# Editing a minibinder against a Novosphingobium prolyl isomerase

Target, a peptidyl-prolyl cis-trans isomerase from Novosphingobium arvoryzae: MKAAPTASPLAIALPLKLIIPPRQRLCDTAAAEGLRYKVLRPGKGGMPAASDRVQVHYIGYLAKDGEVFDQGRDVTFAVTRVIPGFADGLKLMTPGSIYRLCIPHTLGYGEEGSGPIPPSADLVFQVELVAINPQK

Starting binder, 65 residues: QSVDEVIAEMRSLGEDEAFELAKRVVRRLKRAARAGDAEARAELKRFQYALYEFYGKPPLNFDDQ

In silico complex, binder last:
Amino acid sequence: MKAAPTASPLAIALPLKLIIPPRQRLCDTAAAEGLRYKVLRPGKGGMPAASDRVQVHYIGYLAKDGEVFDQGRDVTFAVTRVIPGFADGLKLMTPGSIYRLCIPHTLGYGEEGSGPIPPSADLVFQVELVAINPQK
Amino acid sequence: QSVDEVIAEMRSLGEDEAFELAKRVVRRLKRAARAGDAEARAELKRFQYALYEFYGKPPLNFDDQ
């Protein structure tokens, strides 16, 4: 009776993936055109306009399986340059707020997908709005 | 012009100009891919991954939707 060597139980399985649990993939409030959201922390002040730039912290993951495809800290971008569902979600937020945005693929990357985003993918983002029109 | 060459050009441009170049290239490759050009479809996928790396993976829209 001879056993083959096995890997140490301390070995790290590869590749390492971040998976967001199912309960953090759900939103409870409907907005226009199939966008849904959940307020995780309220904020104060005005909301971004379409012509604004915003500074955010965010993490993006697939609604279907929770696989994280993107995340950023202190990222600044123009509202006009993001996917429609993300732009619409930002316009509901105030500085200091944290929202979960549940974006149907029609307001995301559509039936074609884009890069790491598969076709017809519904997306979820947790977004913290840090500032509107931050100083460069 | 290869993906690497486009990315290198984008690094030499201002932010607005780089973004407009990226949109132009995506639009061109999507048109060719939809017309059945398999090489353009492969190049489009490569370019989209490179854009995610270039911009730090924000939820940017490179299409004119």

The target site spans strand residues Tyr58, Phe69, Asp70, Gln71, Val75, Phe77 and Phe125, helical residues Arg81, Pro84 and Phe86, and loop residues Val82, Ile83, Tyr109 and Glu112 through Ile117.

All structures and binding outcomes here are predictions, with no measured affinities behind them. Each candidate carries one edit to the template, meaning the best binder so far. The first template is the starting binder, which has no reliable placement on the target.

## 1. p.Glu15Ile

Binder Glu15, in helix 2, has no assignable contacts while the template's placement is uncertain. The binder bearing p.Glu15Ile is predicted to engage the target less tightly than the template does. Trading an acid for a branched hydrocarbon leaves the placement unresolved, so contacts cannot explain the loss. Glu15 stays.

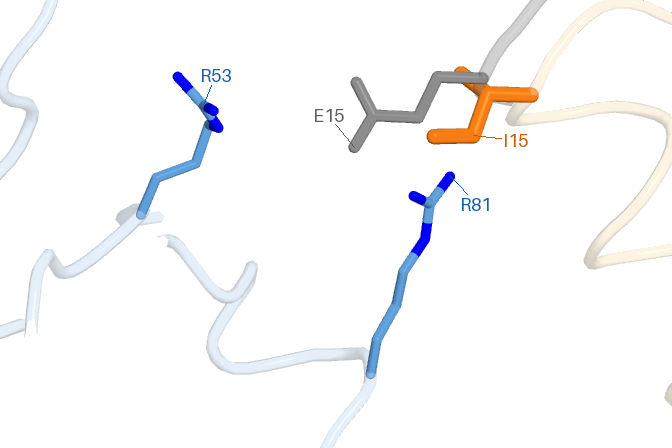
The p.Glu15Ile edit near target Arg53 and Arg81, with the old side chain gray, the new one orange and target residues blue. Dashes in these pictures mark polar contacts in a single prediction; the text counts only contacts that most of the models share.

## 2. p.Tyr49Val

Binder Tyr49, in helix 3, likewise has no known partners. For the p.Tyr49Val variant, we'd expect binding to be weaker than the template's. This candidate also lacks a dependable pose. Valine is smaller and a poor helix former, and either property might matter. Tyr49 stays.

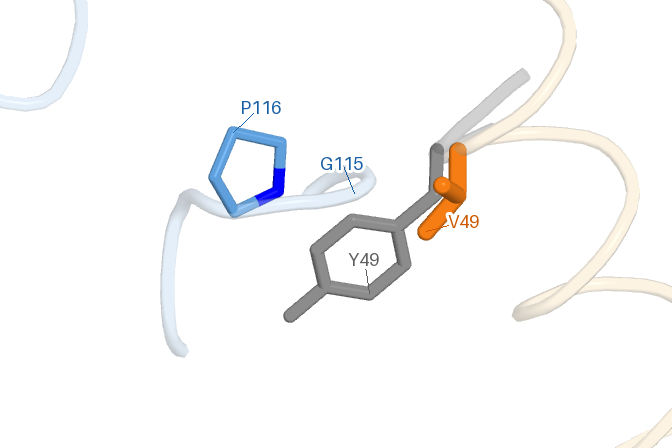
The p.Tyr49Val edit with target Gly115 and Pro116.

## 3. p.Leu60Gln

Leu60 lies in the binder's C-terminal loop, its contacts undetermined. The binder with p.Leu60Gln should, by prediction, bind less avidly than the template. No clear docking emerges, so a cost from replacing hydrophobic surface with an amide is only a guess. Leu60 stays.

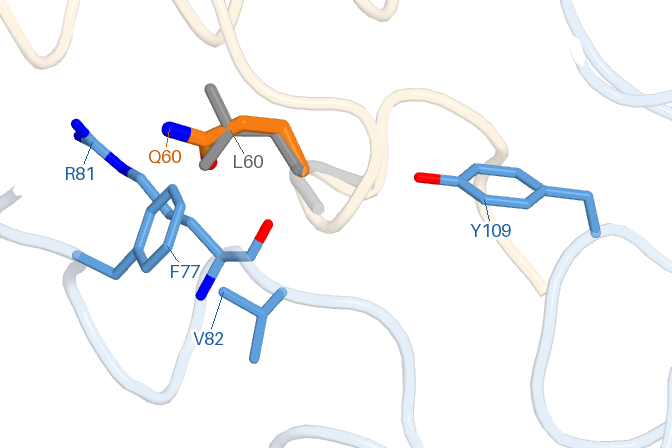
The p.Leu60Gln edit with target Phe77, Arg81, Val82 and Tyr109.

## 4. p.Gln65Phe

Gln65 ends the binder chain and has no established contacts. With p.Gln65Phe, the predicted direction of binding is downward. The aromatic terminus brings no trustworthy pose, leaving the decline unexplained. The template is unchanged.

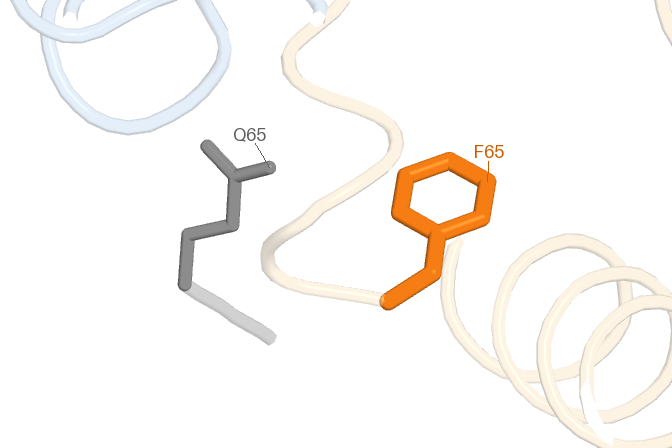
The p.Gln65Phe edit, with the old binder laid onto the new pose and no target residue close enough to draw.

## 5. p.Lys57His

Binder Lys57 sits in the loop after helix 3, with no partners that can be assigned. Versus the template, p.Lys57His is predicted to bind better. The complex now takes a well-defined pose, with His57 against target Asp70. A compact ring may settle here more readily than a long, flexible lysine. This candidate becomes the template.

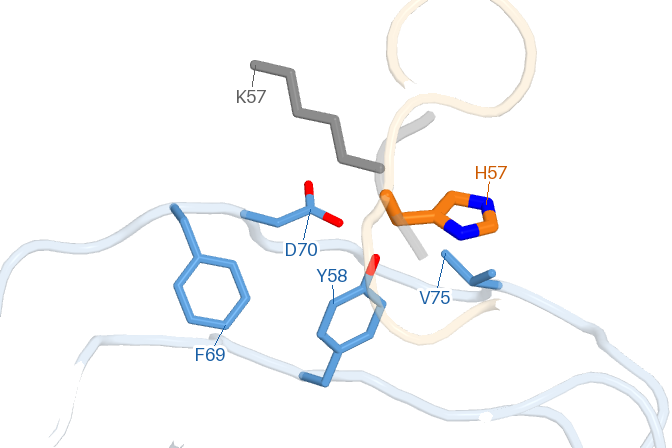
The p.Lys57His edit with target Tyr58, Phe69, Asp70 and Val75.

## 6. p.Asp16Ser

In the new template, binder Asp16 in helix 2 forms a salt bridge with target Arg81. Grafting p.Asp16Ser onto the template loosens its predicted grip. The pose becomes uncertain again, suggesting that the charge pair helps position the binder and that a short, neutral hydroxyl is no substitute. Asp16 stays.

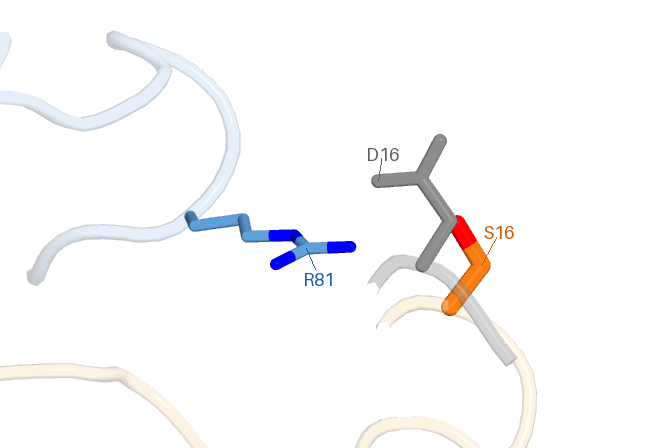
The p.Asp16Ser edit with target Arg81.

## 7. p.Gln48Tyr

Binder Gln48, in helix 3, rests against target Ser114. The binder bearing p.Gln48Tyr is modelled to engage the target less tightly than the template does. Tyr48 touches both Ser114 and Gly115, and binder His57 gains contact with target Phe77. These additions do not explain the decline, though a slim amide may suit this small-residue loop better than a bulky ring. Gln48 stays.

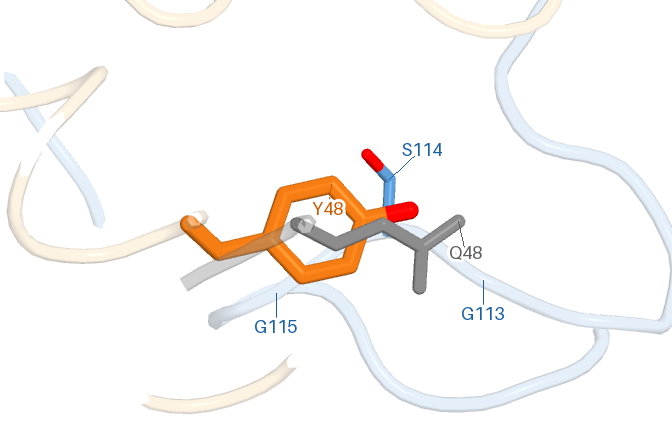
The p.Gln48Tyr edit with target Gly113, Ser114 and Gly115.

## 8. p.Tyr49Arg

Binder Tyr49 now lies against target Gly115 and Pro116. For p.Tyr49Arg, we'd expect weaker binding than the template's. The candidate loses its defined placement. Aromatic rings stack well on proline and exposed backbone, and neither arginine nor the earlier valine offers such a ring, which may account for both results. Tyr49 stays.

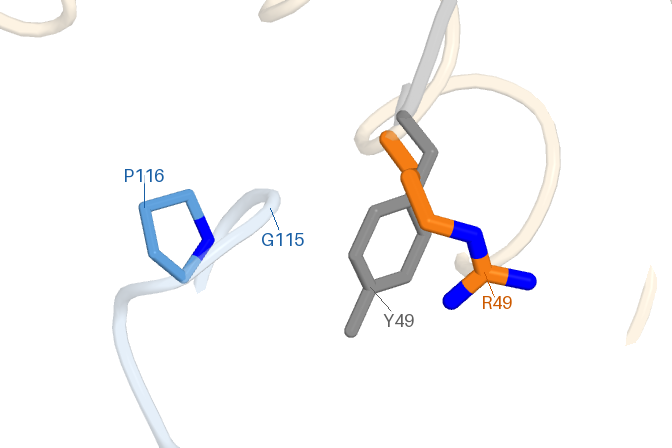
The p.Tyr49Arg edit with target Gly115 and Pro116.

## 9. p.Pro59Asp

Binder Pro59, in the loop, nestles among target Tyr58, Phe86 and Phe125 and shares a backbone hydrogen bond with Ile83. The binder with p.Pro59Asp should bind far less avidly than the template, according to the prediction. No reliable pose remains. The likely cause is the cost of stripping water from a carboxylate to bury it in an aromatic pocket. The edit is dropped.

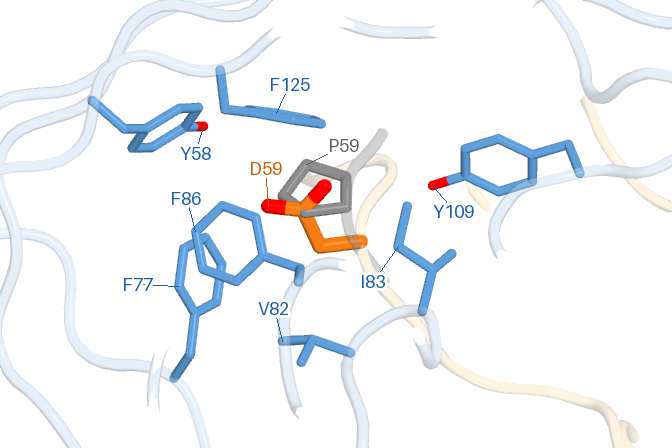
The p.Pro59Asp edit with target Tyr58, Ile83, Phe86 and Phe125 among the surrounding residues.

## 10. p.Phe19Pro

Binder Phe19, in helix 2, leans on target Arg81. For p.Phe19Pro, predicted binding heads sharply downward. The binder can no longer be placed with confidence. Proline removes the ring that meets the arginine and probably also disrupts the helix carrying Asp16. Phe19 stays.

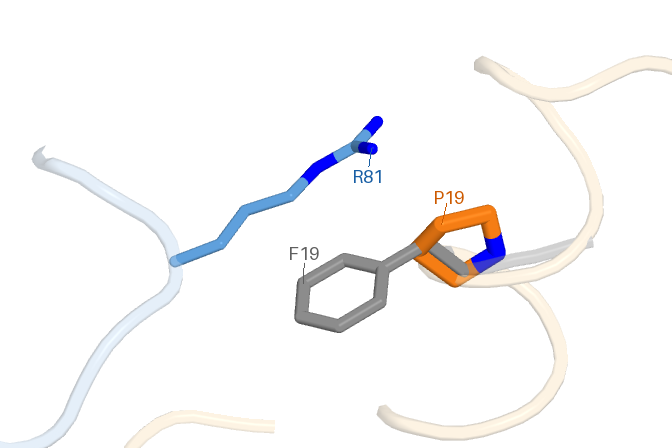
The p.Phe19Pro edit with target Arg81, the variant laid onto the earlier design's pose.

## 11. p.Pro59Met

Binder Pro59 still contacts target Tyr58, Phe86 and Phe125, with its backbone bonded to Ile83. Versus the template, p.Pro59Met is computed to bind worse. Met59 keeps those contacts, adds Val82 and makes a backbone hydrogen bond to Tyr109, while binder His57 reaches target Val75. The contacts do not account for the loss, but ordering a flexible, unbranched side chain may cost more than it returns. The template is unchanged.

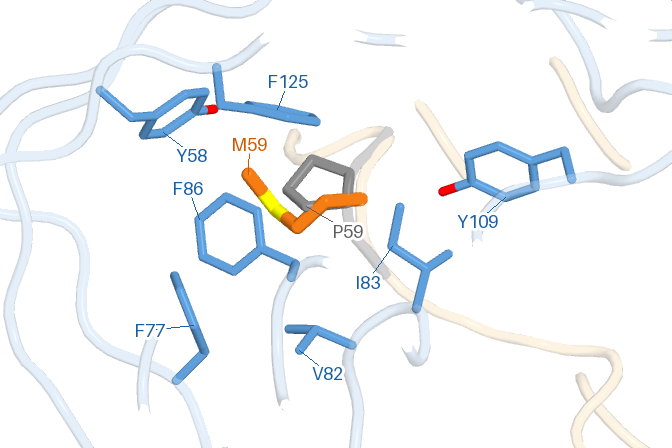
The p.Pro59Met edit with target Tyr58, Val82, Ile83, Phe86, Tyr109 and Phe125.

## 12. p.Pro58Val

Binder Pro58, also in the loop, only grazes target Asp70 and Tyr109. Grafting p.Pro58Val onto the template improves its predicted grip. Val58 fits against Phe69, Asp70, Tyr109 and Ile117, and its backbone hydrogen-bonds to Asp70 and Tyr109. Nearby, binder His57 gains target Val75 and Phe77, and binder Leu60 also meets Phe77. Valine supplies a branched nonpolar group and the backbone NH that proline lacks, which together plausibly seat the loop more closely. This candidate becomes the template.

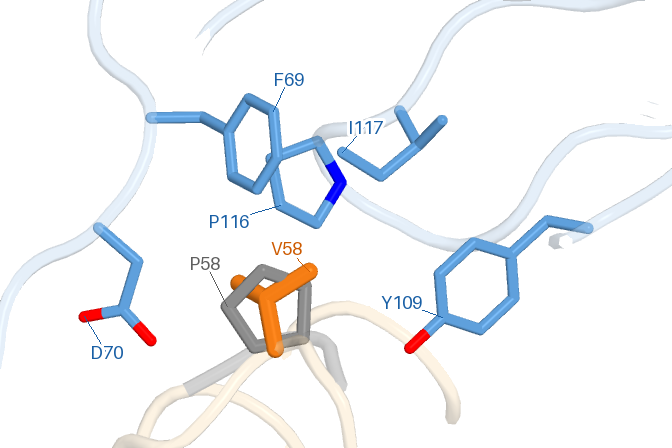
The p.Pro58Val edit with target Phe69, Asp70, Tyr109, Pro116 and Ile117.

## 13. p.Arg34Ser

Binder Arg34, in helix 2, makes a salt bridge with target Glu112. The binder bearing p.Arg34Ser is predicted to engage the target about as tightly as the template does. Ser34 has no persistent partner, while binder Pro59 picks up target Val82. The lost bridge seems to contribute little, as is common for charge pairs exposed to water. With no gain, Arg34 stays.

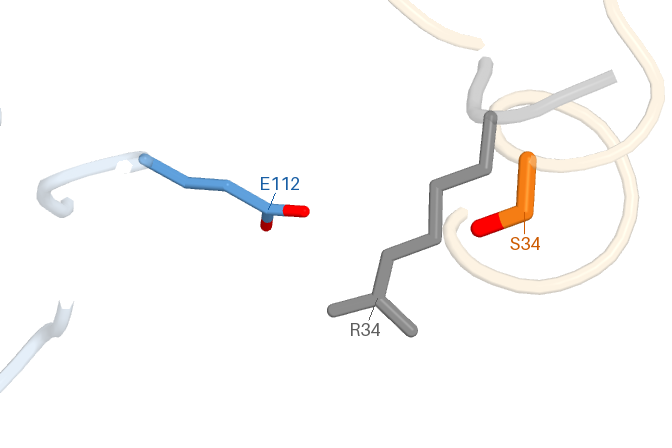
The p.Arg34Ser edit with target Glu112.

## 14. p.Gly56Ile

Binder Gly56, at the start of the loop, brushes target Tyr58 and Asp70. For p.Gly56Ile, we'd expect binding to be much weaker than the template's. The pose dissolves into uncertainty. Glycine may permit a backbone turn that isoleucine cannot adopt, or there may be no room for a side chain. Gly56 stays.

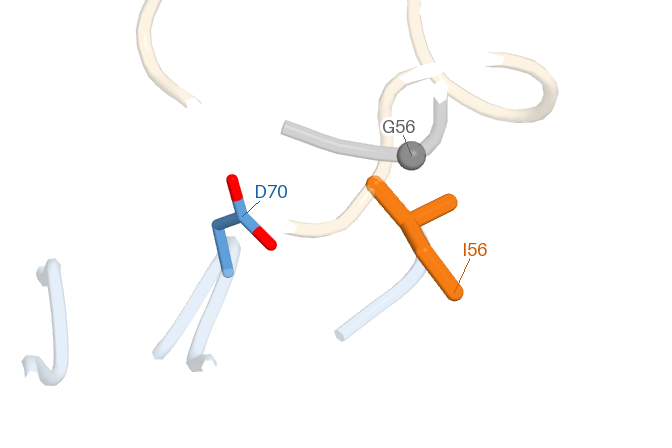
The p.Gly56Ile edit with target Asp70.

## 15. p.Pro59Leu

In the present template, binder Pro59 touches target Tyr58, Phe77, Phe86 and Phe125 and keeps its backbone bond with Ile83. The binder with p.Pro59Leu should bind far more avidly than the template, by prediction. Leu59 retains all of this, adds Val82 and forms a backbone hydrogen bond to Asp70. Binder Val58 exchanges its packing on target Tyr109 for Pro116.

Leucine probably fills the pocket better than proline, with less flexibility than methionine. However, methionine was tested before Val58 arrived, so the comparison is imperfect. This candidate becomes the template.

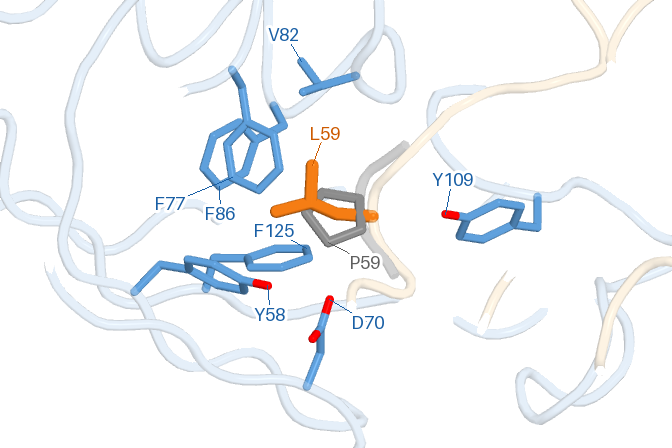
The p.Pro59Leu edit with target Tyr58, Asp70, Phe77, Val82, Phe86 and Phe125.

## 16. p.Leu59Arg

Binder Leu59 is enclosed by target Tyr58, Phe77, Val82, Phe86 and Phe125, with backbone bonds to Asp70 and Ile83. With p.Leu59Arg, the predicted direction of binding is steeply downward. Arg59 touches the same pocket residues and hydrogen-bonds to Tyr58, but loses the backbone bond to Asp70.

Binder His57 gains a hydrogen bond to target Asp70 while leaving Val75 and Phe77. Binder Val58 regains target Tyr109, and binder Gln48 loses a hydrogen bond to target Ser114. As with aspartate, burying a charge probably outweighs any new bonds. Leu59 stays.

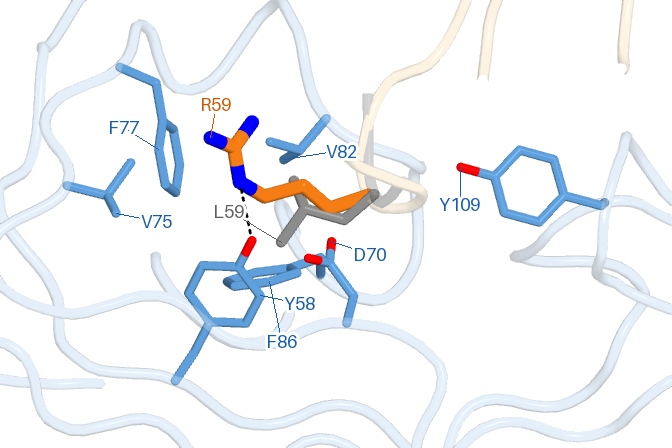
The p.Leu59Arg edit with target Tyr58, Asp70, Val75, Phe77, Val82 and Phe86.

## 17. p.Glu15Asn

Binder Glu15 now forms a salt bridge with target Arg81. Versus the template, p.Glu15Asn is predicted to bind about equally well. Asn15 hydrogen-bonds to the same arginine. A polar partner appears sufficient, which is consistent with the earlier decline for isoleucine, although that candidate had no dependable pose. Glu15 stays.

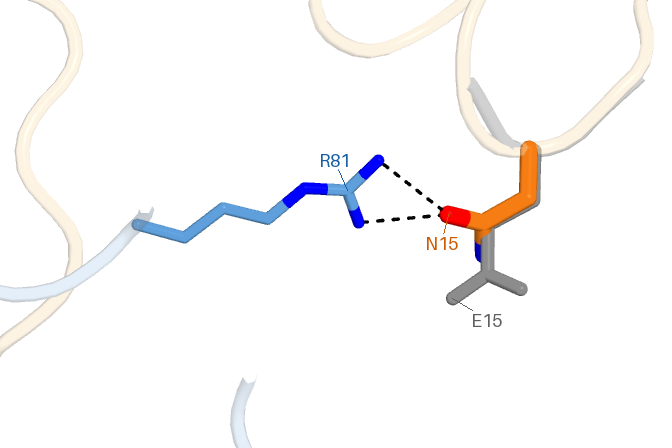
The p.Glu15Asn edit with target Arg81.

## 18. p.Phe19Tyr

Binder Phe19 continues to rest on target Arg81. Grafting p.Phe19Tyr onto the template leaves its predicted grip essentially unchanged. Tyr19 makes the same contact. Unlike proline, it preserves an aromatic face and a normal helical backbone, and its hydroxyl seems to add nothing. Phe19 stays.

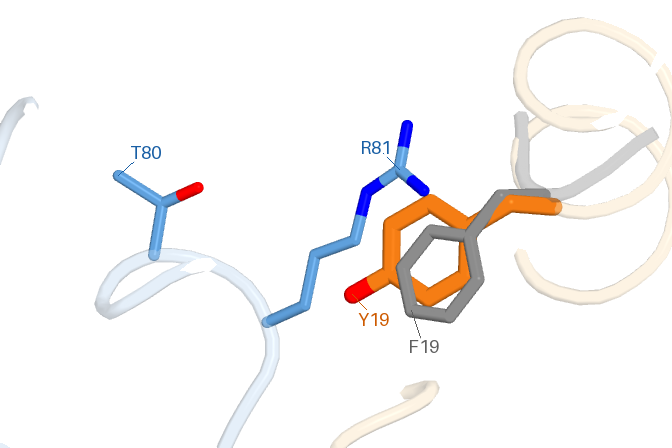
The p.Phe19Tyr edit with target Thr80 and Arg81.

## The final binder

The best design is candidate 15, carrying p.Lys57His, p.Pro58Val and p.Pro59Leu. It has a confidently modelled interface and is predicted to bind far better than the starting binder.

Final sequence: QSVDEVIAEMRSLGEDEAFELAKRVVRRLKRAARAGDAEARAELKRFQYALYEFYGHVLLNFDDQ

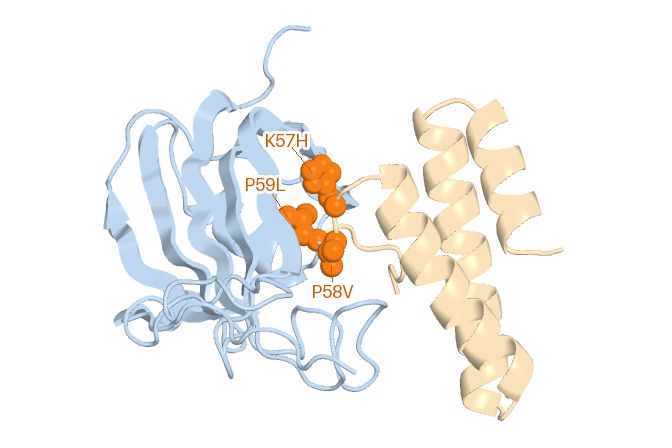
The final complex, with the target pale blue, the binder pale orange and side chains that differ from the start as orange spheres.

## What this target wants

The predictions favor an interface centered on binder loop positions 57 to 61. Position 59 does best with leucine, branched and uncharged, in the pocket of target Tyr58, Phe77, Val82, Phe86 and Phe125. Valine at 58 packs against target Phe69, Pro116 and Ile117, and histidine at 57 lies on Val75 and Phe77 while hydrogen-bonding to Tyr58. Binder Leu60 covers target Phe77 and Arg81, and binder Asn61 meets Val82 and Ile83. The loop's backbone matters too, bonding to target Asp70, Arg81, Ile83 and Tyr109.

Around this core, the predictions favor an acid at binder position 16, a polar residue at 15 and an aromatic ring at 19, all facing target Arg81. Binder Gln48 and Tyr49 suit the target's Ser114 to Pro116 loop. Binder Lys30 and Arg34 pair with target Glu112, though Arg34 appears dispensable and Lys30 is untested.

The predictions argue most strongly against a charge of either sign at binder position 59, a bulky replacement for Gly56 and proline at 19. They also caution against choosing by contacts alone, since Tyr48 and Met59 each touch more of the target and still lower predicted binding.